Substitutions in an antibody Fv against an OmpA family protein

The target is an OmpA family protein from Acetobacteraceae, possibly a single domain of it: MRRLSCLVGFCLLSGCATFDGAPDTVGRKYVVFFTKGSASITGSGTGVVSHAAIAAKRSADYSVLVEGYAAANGDHDSEVLLSHARTEAVAAALRADGVEGSRIHEDPRPPSNEDRGVAARRVEIGFVSP

The starting Fv, numbered sequentially along each chain, is: VH: EVQLVESGGGLVQPGGSLRLSCAASGFTFSDVLMNWVRQAPGKGLEWVGEILTKSNGYTTHYAESVKGRFTISRDDSKNSLYLQMNSLKTEDTAVYYCARRLRLEVGGVPLYLFGGPWGQGTTVTVSS VL: DIVMTQTPLSLSVTPGQPASISCKSSQSLVKSFGFTGLNWVLQKPGQSPQRLIYEASYRDSGVPDRFSGSGSGTDFTLKISRVEAEDVGVYYCMQSRNFATFGQGTKLEIK

The predicted pose of the binder on its target:
Amino acid sequence: MRRLSCLVGFCLLSGCATFDGAPDTVGRKYVVFFTKGSASITGSGTGVVSHAAIAAKRSADYSVLVEGYAAANGDHDSEVLLSHARTEAVAAALRADGVEGSRIHEDPRPPSNEDRGVAARRVEIGFVSP
Amino acid sequence: EVQLVESGGGLVQPGGSLRLSCAASGFTFSDVLMNWVRQAPGKGLEWVGEILTKSNGYTTHYAESVKGRFTISRDDSKNSLYLQMNSLKTEDTAVYYCARRLRLEVGGVPLYLFGGPWGQGTTVTVSS
Amino acid sequence: DIVMTQTPLSLSVTPGQPASISCKSSQSLVKSFGFTGLNWVLQKPGQSPQRLIYEASYRDSGVPDRFSGSGSGTDFTLKISRVEAEDVGVYYCMQSRNFATFGQGTKLEIK
Repeated sequence: MRRLSCLVGFCLLSGCATFDGAPDTVGRKYVVFFTKGSASITGSGTGVVSHAAIAAKRSADYSVLVEGYAAANGDHDSEVLLSHARTEAVAAALRADGVEGSRIHEDPRPPSNEDRGVAARRVEIGFVSP
Repeated sequence: EVQLVESGGGLVQPGGSLRLSCAASGFTFSDVLMNWVRQAPGKGLEWVGEILTKSNGYTTHYAESVKGRFTISRDDSKNSLYLQMNSLKTEDTAVYYCARRLRLEVGGVPLYLFGGPWGQGTTVTVSS
Repeated sequence: DIVMTQTPLSLSVTPGQPASISCKSSQSLVKSFGFTGLNWVLQKPGQSPQRLIYEASYRDSGVPDRFSGSGSGTDFTLKISRVEAEDVGVYYCMQSRNFATFGQGTKLEIK
């Protein structure tokens, strides 16, 4: 936990650690994980998207890159479709949280990574300067 | 490597019965819906029917042309799909293929994908 | 009962020239999240059918990029940018939104 954050109840600094969470920043990568065979965003994933949207709105001149992934050890056809569906689900959630659609760039990737199962079933949200 | 191998075809008289098999490998057979498709000599492809997974109660659906005469079943422990054909007619003469249908869940709803590859088929000839 | 209609039913093409096959469905093939239950299947002479395109525009593994699928709703097109001799065969569109239904097939021949 590298942050400007402080421990609960001990921090009195308004700029450094009066908050128990770090401010969302464009330099941070946000990751939404999915269950096998699914492109549905669940409770913790909603929170990840919400934090990414805050970061995106604070830096309106950055593009938002949404990269979808799928497992190489699953059925190839299903994993291709899951990569696309996961990418779109996250992009739609970012738009619903107020990110302008023109800033969102979807990049569904083919199933080719060495990550197995859960780690491969994700969408990464990053930021790219113009 | 996904493989589907059909077998059990042969020559049979009208009114007879025949049982086709489809052996599957290279994927989790129990996770997918299975289909039969046929092709009469010199004709196009025709869907015959499907069988769903255990979680869907192994529900079956059939083309009208075969309903009541054909029965699709599966044995997930043997990675095998079956087609029992009864009361065979000359128009049932065809090459029979099995094929997968894959299930995804997107936004809380299932999506179904008609998968590949197809096998080489097994030939059924119904003639006197 | 979704009816699939292909045009043309037969096509003769000079090698190196483009080809285009149309497929129309009697009902929309749109599924949730914009996916579309339309597939293209090729049967080469003496061979089993093999899928080329799934979900309207996704190429199957090993299919050359000269093949492309497009369309949405009820109107679909398979294009071959440069026809080669090995492309000879019968092309079927097939809907998979509700059970499965095949078009009549389009026979592609080389002039």

No experiment stands behind these structures or outcomes; all are predictions.

The first mutant combines heavy-chain R100N, in CDR-H3, with light-chain Y54F, in the framework. The starting design cannot be placed reliably on the target, so the old contacts are unknown. Honestly, this mutant looks like a step backward in predicted binding. It has no reliable placement either, and the loss of a charge cannot be separated from the loss of a hydroxyl. The start remains the parent sequence, the best design so far, from which each mutant is made.

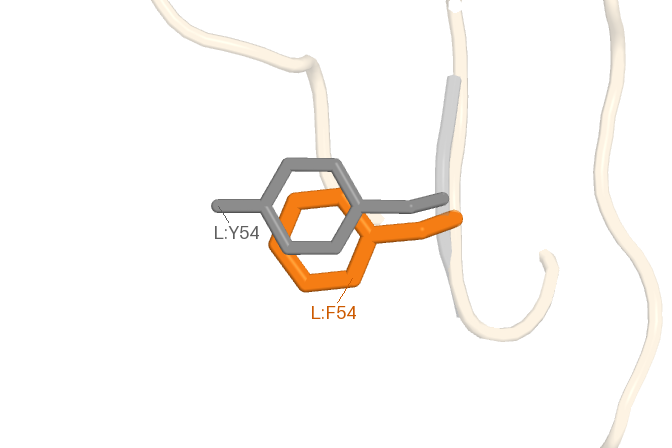
Light-chain Y54F, with the old binder overlaid on the new pose, the old side chain gray and the new orange; target residues, otherwise blue, are too distant to appear. Dashes in these pictures mark polar contacts in a single prediction; the description keeps to bonds found in a majority of the models.

Heavy-chain E105S in CDR-H3 and light-chain Y58M in CDR-L2 remove an acid and an aromatic ring whose partners are unknown. Once they are made, the binder is expected to grip more loosely than the parent sequence does. No dependable pose shows why, and both are dropped.

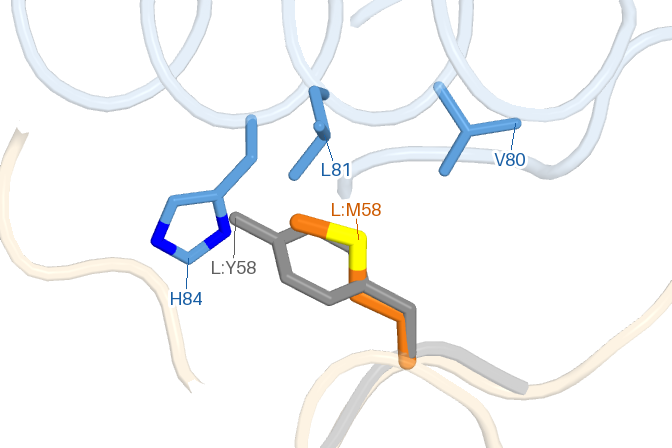
Light-chain Y58M near target Val80, Leu81 and His84, with the old binder overlaid on the new pose.

Heavy-chain G116L adds a side chain in CDR-H3, while light-chain E55R reverses a charge in CDR-L2; neither old residue has known contacts. The predicted effect on binding is unfavorable. The geometry stays uncertain, and either substitution could be responsible.

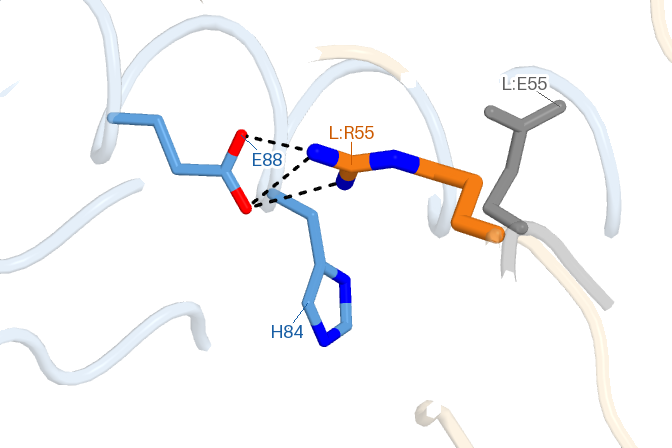
Light-chain E55R near target His84 and Glu88, with the old binder overlaid on the new pose.

Heavy-chain R100I changes the arginine alone, to a branched hydrophobic residue. Once it is introduced, the modelled interaction weakens. There are no trustworthy contacts to read, but this suggests that the arginine's charge or reach matters.

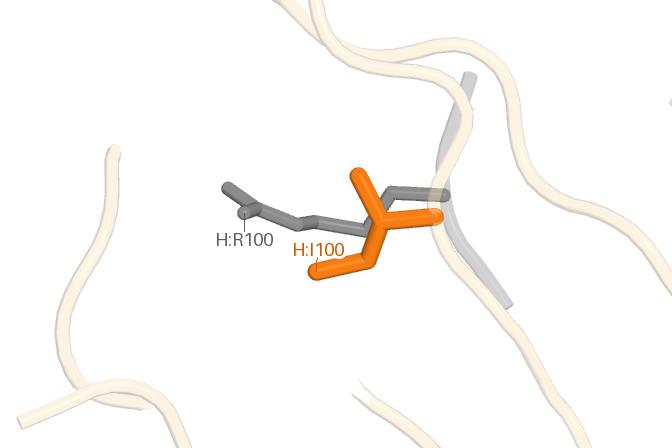
Heavy-chain R100I, with the old binder overlaid on the new pose and no target residue close enough to draw.

Heavy-chain R100W puts a large aromatic ring at the same position. The computed consequence for complex formation is a loss. The pose is still unresolved, but bulk alone apparently cannot replace arginine.

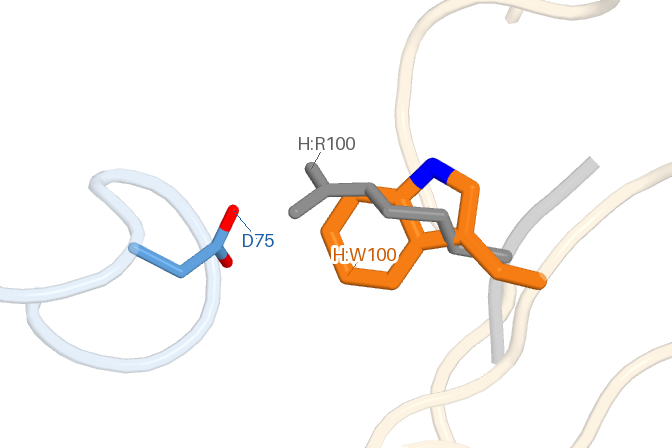
Heavy-chain R100W with target Asp75.

Heavy-chain L113R puts a charge in CDR-H3, and light-chain Y54N replaces a framework ring with a small amide, again at sites with unknown contacts. In the prediction, this mutant looks like a setback. Both substitutions remove hydrophobic surface, a possible cause that no reliable pose confirms.

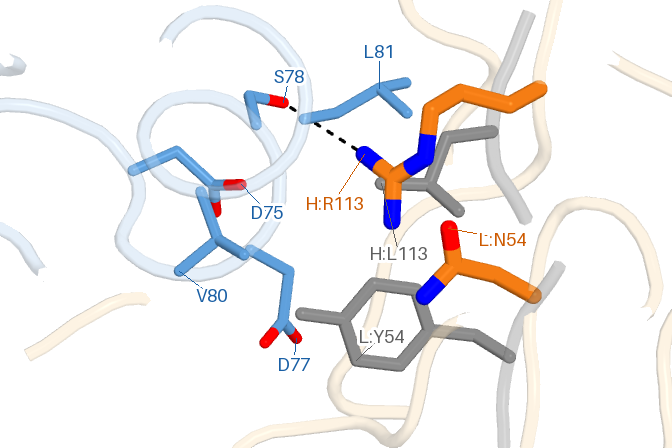
Heavy-chain L113R and light-chain Y54N with target Asp75, Asp77, Ser78, Val80 and Leu81.

Light-chain Y58F removes only the tyrosine hydroxyl. The binder is expected to grip about as tightly as the parent sequence does. Its placement remains unclear, but the hydroxyl seems dispensable. The substitution is not kept.

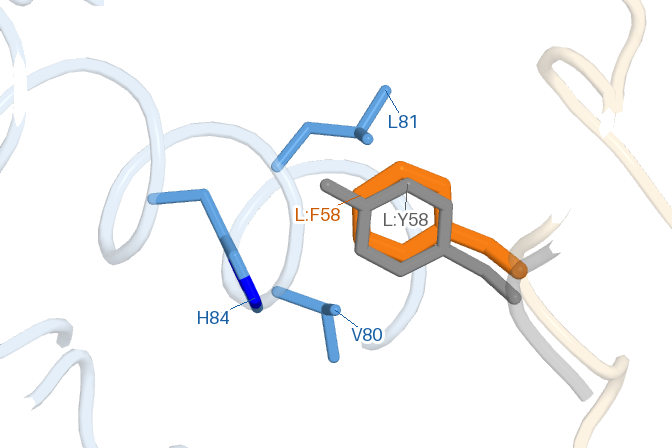
Light-chain Y58F with target Val80, Leu81 and His84.

Heavy-chain G107W gives a CDR-H3 glycine, with no known partner, the largest side chain. The computed call is unfavorable. Crowding or reduced loop flexibility could be the reason, though the pose is too uncertain to tell.

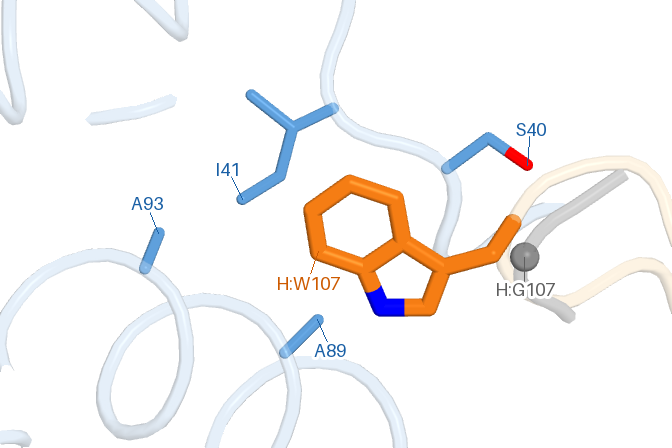
Heavy-chain G107W with target Ser40, Ile41, Ala89 and Ala93.

Heavy-chain D31L, still made on the starting design, swaps a CDR-H1 acid of unknown contacts for a hydrophobic residue. Once it is introduced, the predicted interaction strengthens greatly, and this mutant becomes the parent sequence. The Fv now has an interpretable pose, yet heavy-chain Leu31 makes no consistent contact with the target, so contacts do not explain the gain. An indirect effect on charge or loop shape is possible.

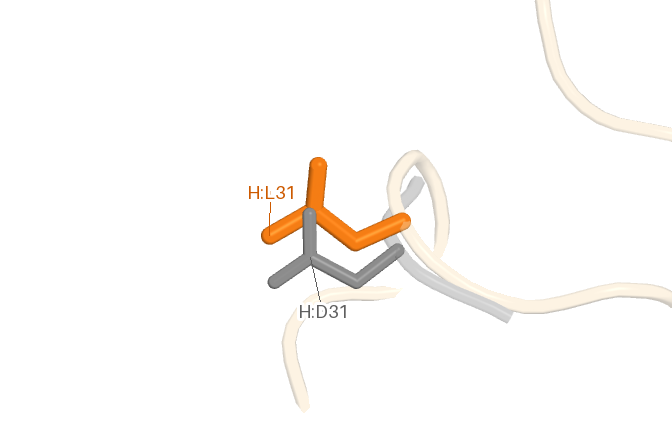
Heavy-chain D31L, with the old binder overlaid on the new pose and no target residue within drawing distance.

Heavy-chain G107R returns to the glycine, which has no lasting target contact in this pose. The mutant looks like a wash in predicted binding and is set aside. The arginine rests against target Ala92, a reminder that an added contact need not bring a benefit.

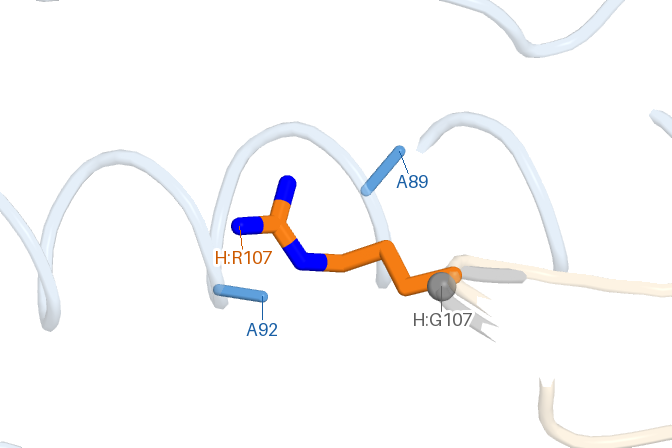
Heavy-chain G107R with target Ala89 and Ala92.

Heavy-chain G26N and L104W come together. Gly26 in CDR-H1 grazes target Asp75, while Leu104 in CDR-H3 lies against target Leu81, Leu82 and Ala85, a hydrophobic patch on a helix. With both made, the binder is expected to hold more loosely than the parent sequence does. Heavy-chain Asn26 has no regular partner, while Trp104 keeps the patch and adds target Ala39. However, light-chain Phe33 loses target Glu88, and light-chain Phe35 loses target Leu81 and His84. The bulky indole may ease the light chain off the helix, though G26N could also contribute.

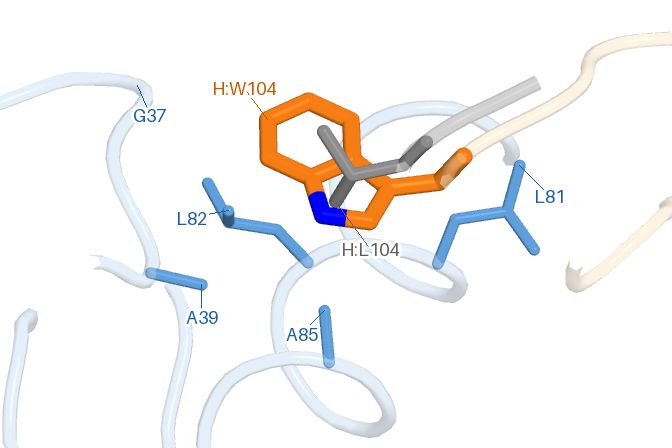
Heavy-chain L104W with target Gly37, Ala39, Leu81, Leu82 and Ala85.

Heavy-chain L111F enlarges a CDR-H3 residue that touches target Ala85. The predicted effect is neutral, and the parent sequence stays. The phenylalanine keeps that contact and reaches target Glu88, while heavy-chain Val106 gains target Ala39. Either hydrophobic side chain seems to serve here.

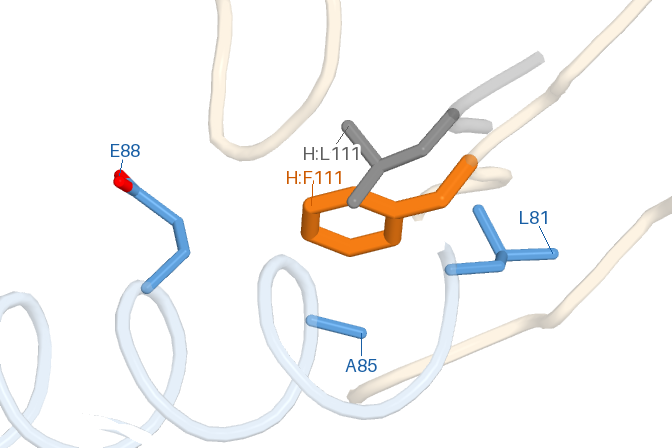
Heavy-chain L111F with target Leu81, Ala85 and Glu88.

Heavy-chain L104Y is paired with light-chain F35M in CDR-L1. The leucine covers target Leu81, Leu82 and Ala85, and the phenylalanine meets target Leu81 and His84. Once the pair is introduced, the modelled interaction strengthens, and both join D31L in the parent sequence. Heavy-chain Tyr104 retains the helix contacts, leans on target Ala39 in a neighboring loop and hydrogen-bonds to its backbone. Light-chain Met35 keeps the phenylalanine's partners, and light-chain Glu55 now reaches target His84. Tyrosine plausibly suits a hydrophobic patch with a polar edge, and flexible methionine may fit the helix more easily, but neither can be credited alone.

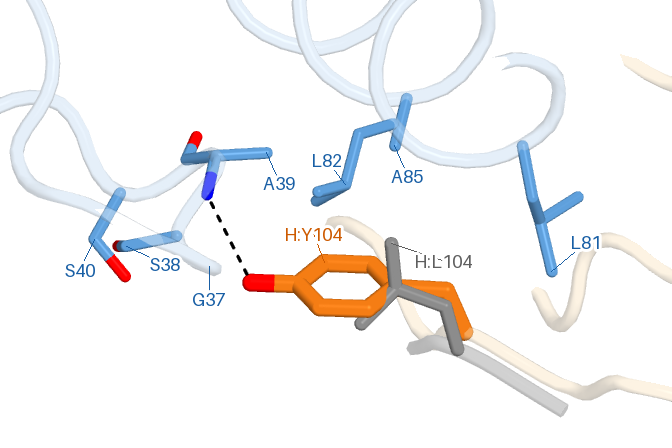
Heavy-chain L104Y with target Gly37 through Ser40, Leu81, Leu82 and Ala85.

Light-chain Y58D replaces a ring lying against target Pro108 and Pro110 with a short acid. It makes no real difference to computed complex formation and is not adopted. The aspartate only brushes target Pro110. Light-chain Glu55 loses target His84, and light-chain Asp60 loses its hydrogen bond to target His76, which light-chain Tyr54 now touches. The proline contacts seem to be worth little, or the new contact offsets their loss.

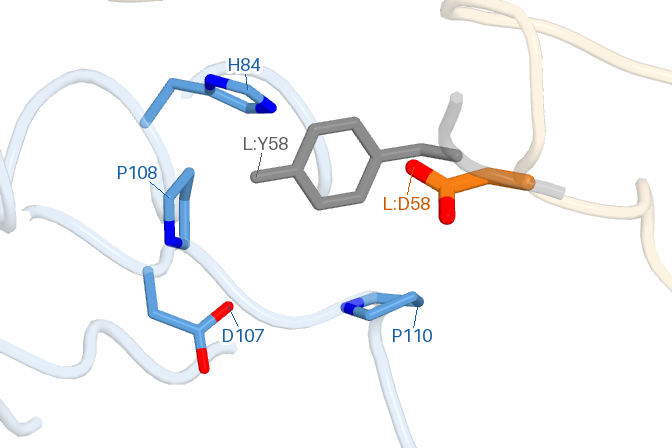
Light-chain Y58D with target His84, Asp107, Pro108 and Pro110.

Light-chain M35Q exchanges the methionine on target Leu81 and His84 for a polar residue of similar length. Honestly, this looks like a large step backward in predicted binding. The glutamine makes no sustained target contact. Since the size hardly changes, the site probably needs hydrophobic character: an amide buried against leucine would give up hydrogen bonds to water without replacing them.

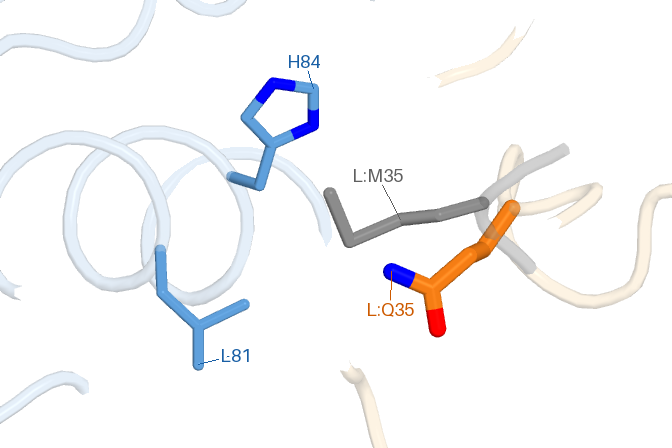
Light-chain M35Q with target Leu81 and His84.

Light-chain F33W and Y58N alter two loops. Phe33 in CDR-L1 has no stable target contact in the current parent sequence, and Tyr58 rests on target Pro108 and Pro110. The mutant is expected to grip less tightly than the parent sequence does. Light-chain Trp33 touches and hydrogen-bonds to target Glu88, while light-chain Asn58 just skims target Pro110. Heavy-chain Leu113 gains target Leu81, and light-chain Glu55 hydrogen-bonds to target His84. Target His76 trades its hydrogen bond with light-chain Asp60 for contact with light-chain Tyr54. These changes do not clearly explain the decline. The tolerance of Y58D casts some suspicion on the tryptophan, but it is not tested alone.

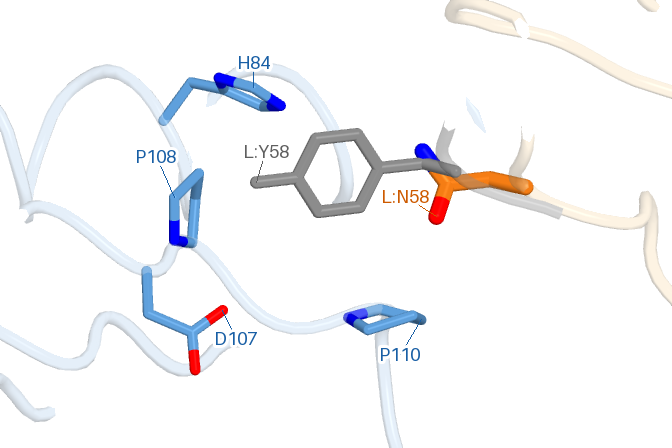
Light-chain Y58N with target His84, Asp107, Pro108 and Pro110.

Heavy-chain Y104P and light-chain M35I replace the tyrosine bridging target Ala39 and the helix, and the methionine on target Leu81 and His84. The computed call is strongly unfavorable. The proline only grazes target Leu81, the isoleucine finds no lasting partner, and the pose shifts. Heavy-chain Val106 loses target Ala85, Glu88 and Ala89, although heavy-chain Leu102 and Leu111 pick up target Leu81, and heavy-chain Val109 picks up target Glu88. Proline lacks tyrosine's reach and may bend the loop, while branched isoleucine may fit poorly despite being hydrophobic. Their shares of the loss are unknown.

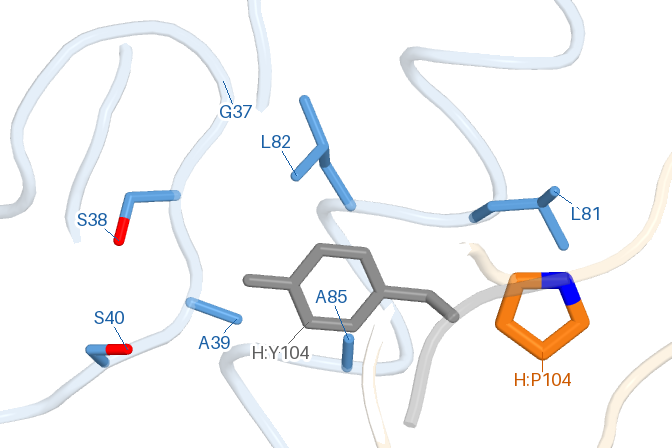
Heavy-chain Y104P with target Gly37 through Ser40, Leu81, Leu82 and Ala85.

The best design overall carries heavy-chain D31L and L104Y with light-chain F35M. It is predicted to bind far better than the start, and its interface is modelled with moderate confidence: VH: EVQLVESGGGLVQPGGSLRLSCAASGFTFSLVLMNWVRQAPGKGLEWVGEILTKSNGYTTHYAESVKGRFTISRDDSKNSLYLQMNSLKTEDTAVYYCARRLRYEVGGVPLYLFGGPWGQGTTVTVSS VL: DIVMTQTPLSLSVTPGQPASISCKSSQSLVKSFGMTGLNWVLQKPGQSPQRLIYEASYRDSGVPDRFSGSGSGTDFTLKISRVEAEDVGVYYCMQSRNFATFGQGTKLEIK

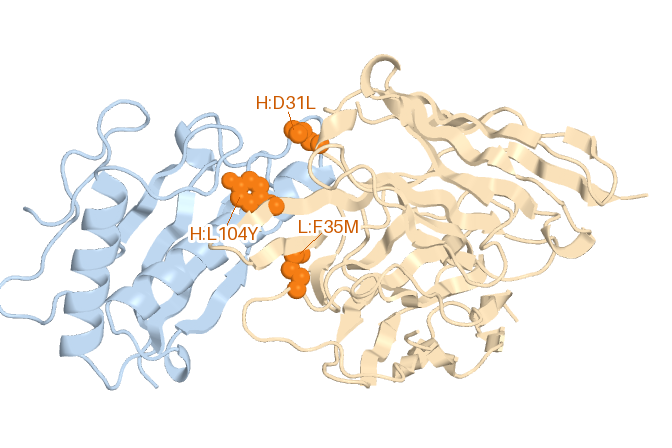
The final complex, with the target pale blue, the binder pale orange and the side chains that differ from the start as orange spheres.

The predictions favor hydrophobic coverage of the target helix around Leu81, His84 and Ala85. The preferred pairing is tyrosine at heavy-chain 104, which also bonds to the backbone of target Ala39, with a flexible nonpolar methionine at light-chain 35. Heavy-chain Leu102, Val106, Leu111 and Leu113 and light-chain Tyr54 extend the coverage along the helix. Leucine is also strongly favored over aspartate at heavy-chain 31, without an evident contact.

At the helix's acidic end, the model favors positive partners: heavy-chain Arg100 forms a salt bridge with target Asp75, and light-chain Arg51 with target Asp77. The former may explain why every replacement of that arginine fares worse, though those mutants lack reliable poses. Light-chain Asp60 hydrogen-bonds to target His76 but sits near the like charge of target Asp77.

The predictions argue against losing the charge at heavy-chain 100 or placing a polar amide at light-chain 35. Less certainly, because the evidence comes from paired substitutions, they disfavor proline or tryptophan at heavy-chain 104 and isoleucine at light-chain 35. Light-chain 58 tolerates phenylalanine or aspartate, and extra contacts from heavy-chain 107 or 111 bring no predicted gain, so preserving the fit on the helix appears to matter more than adding contacts around it.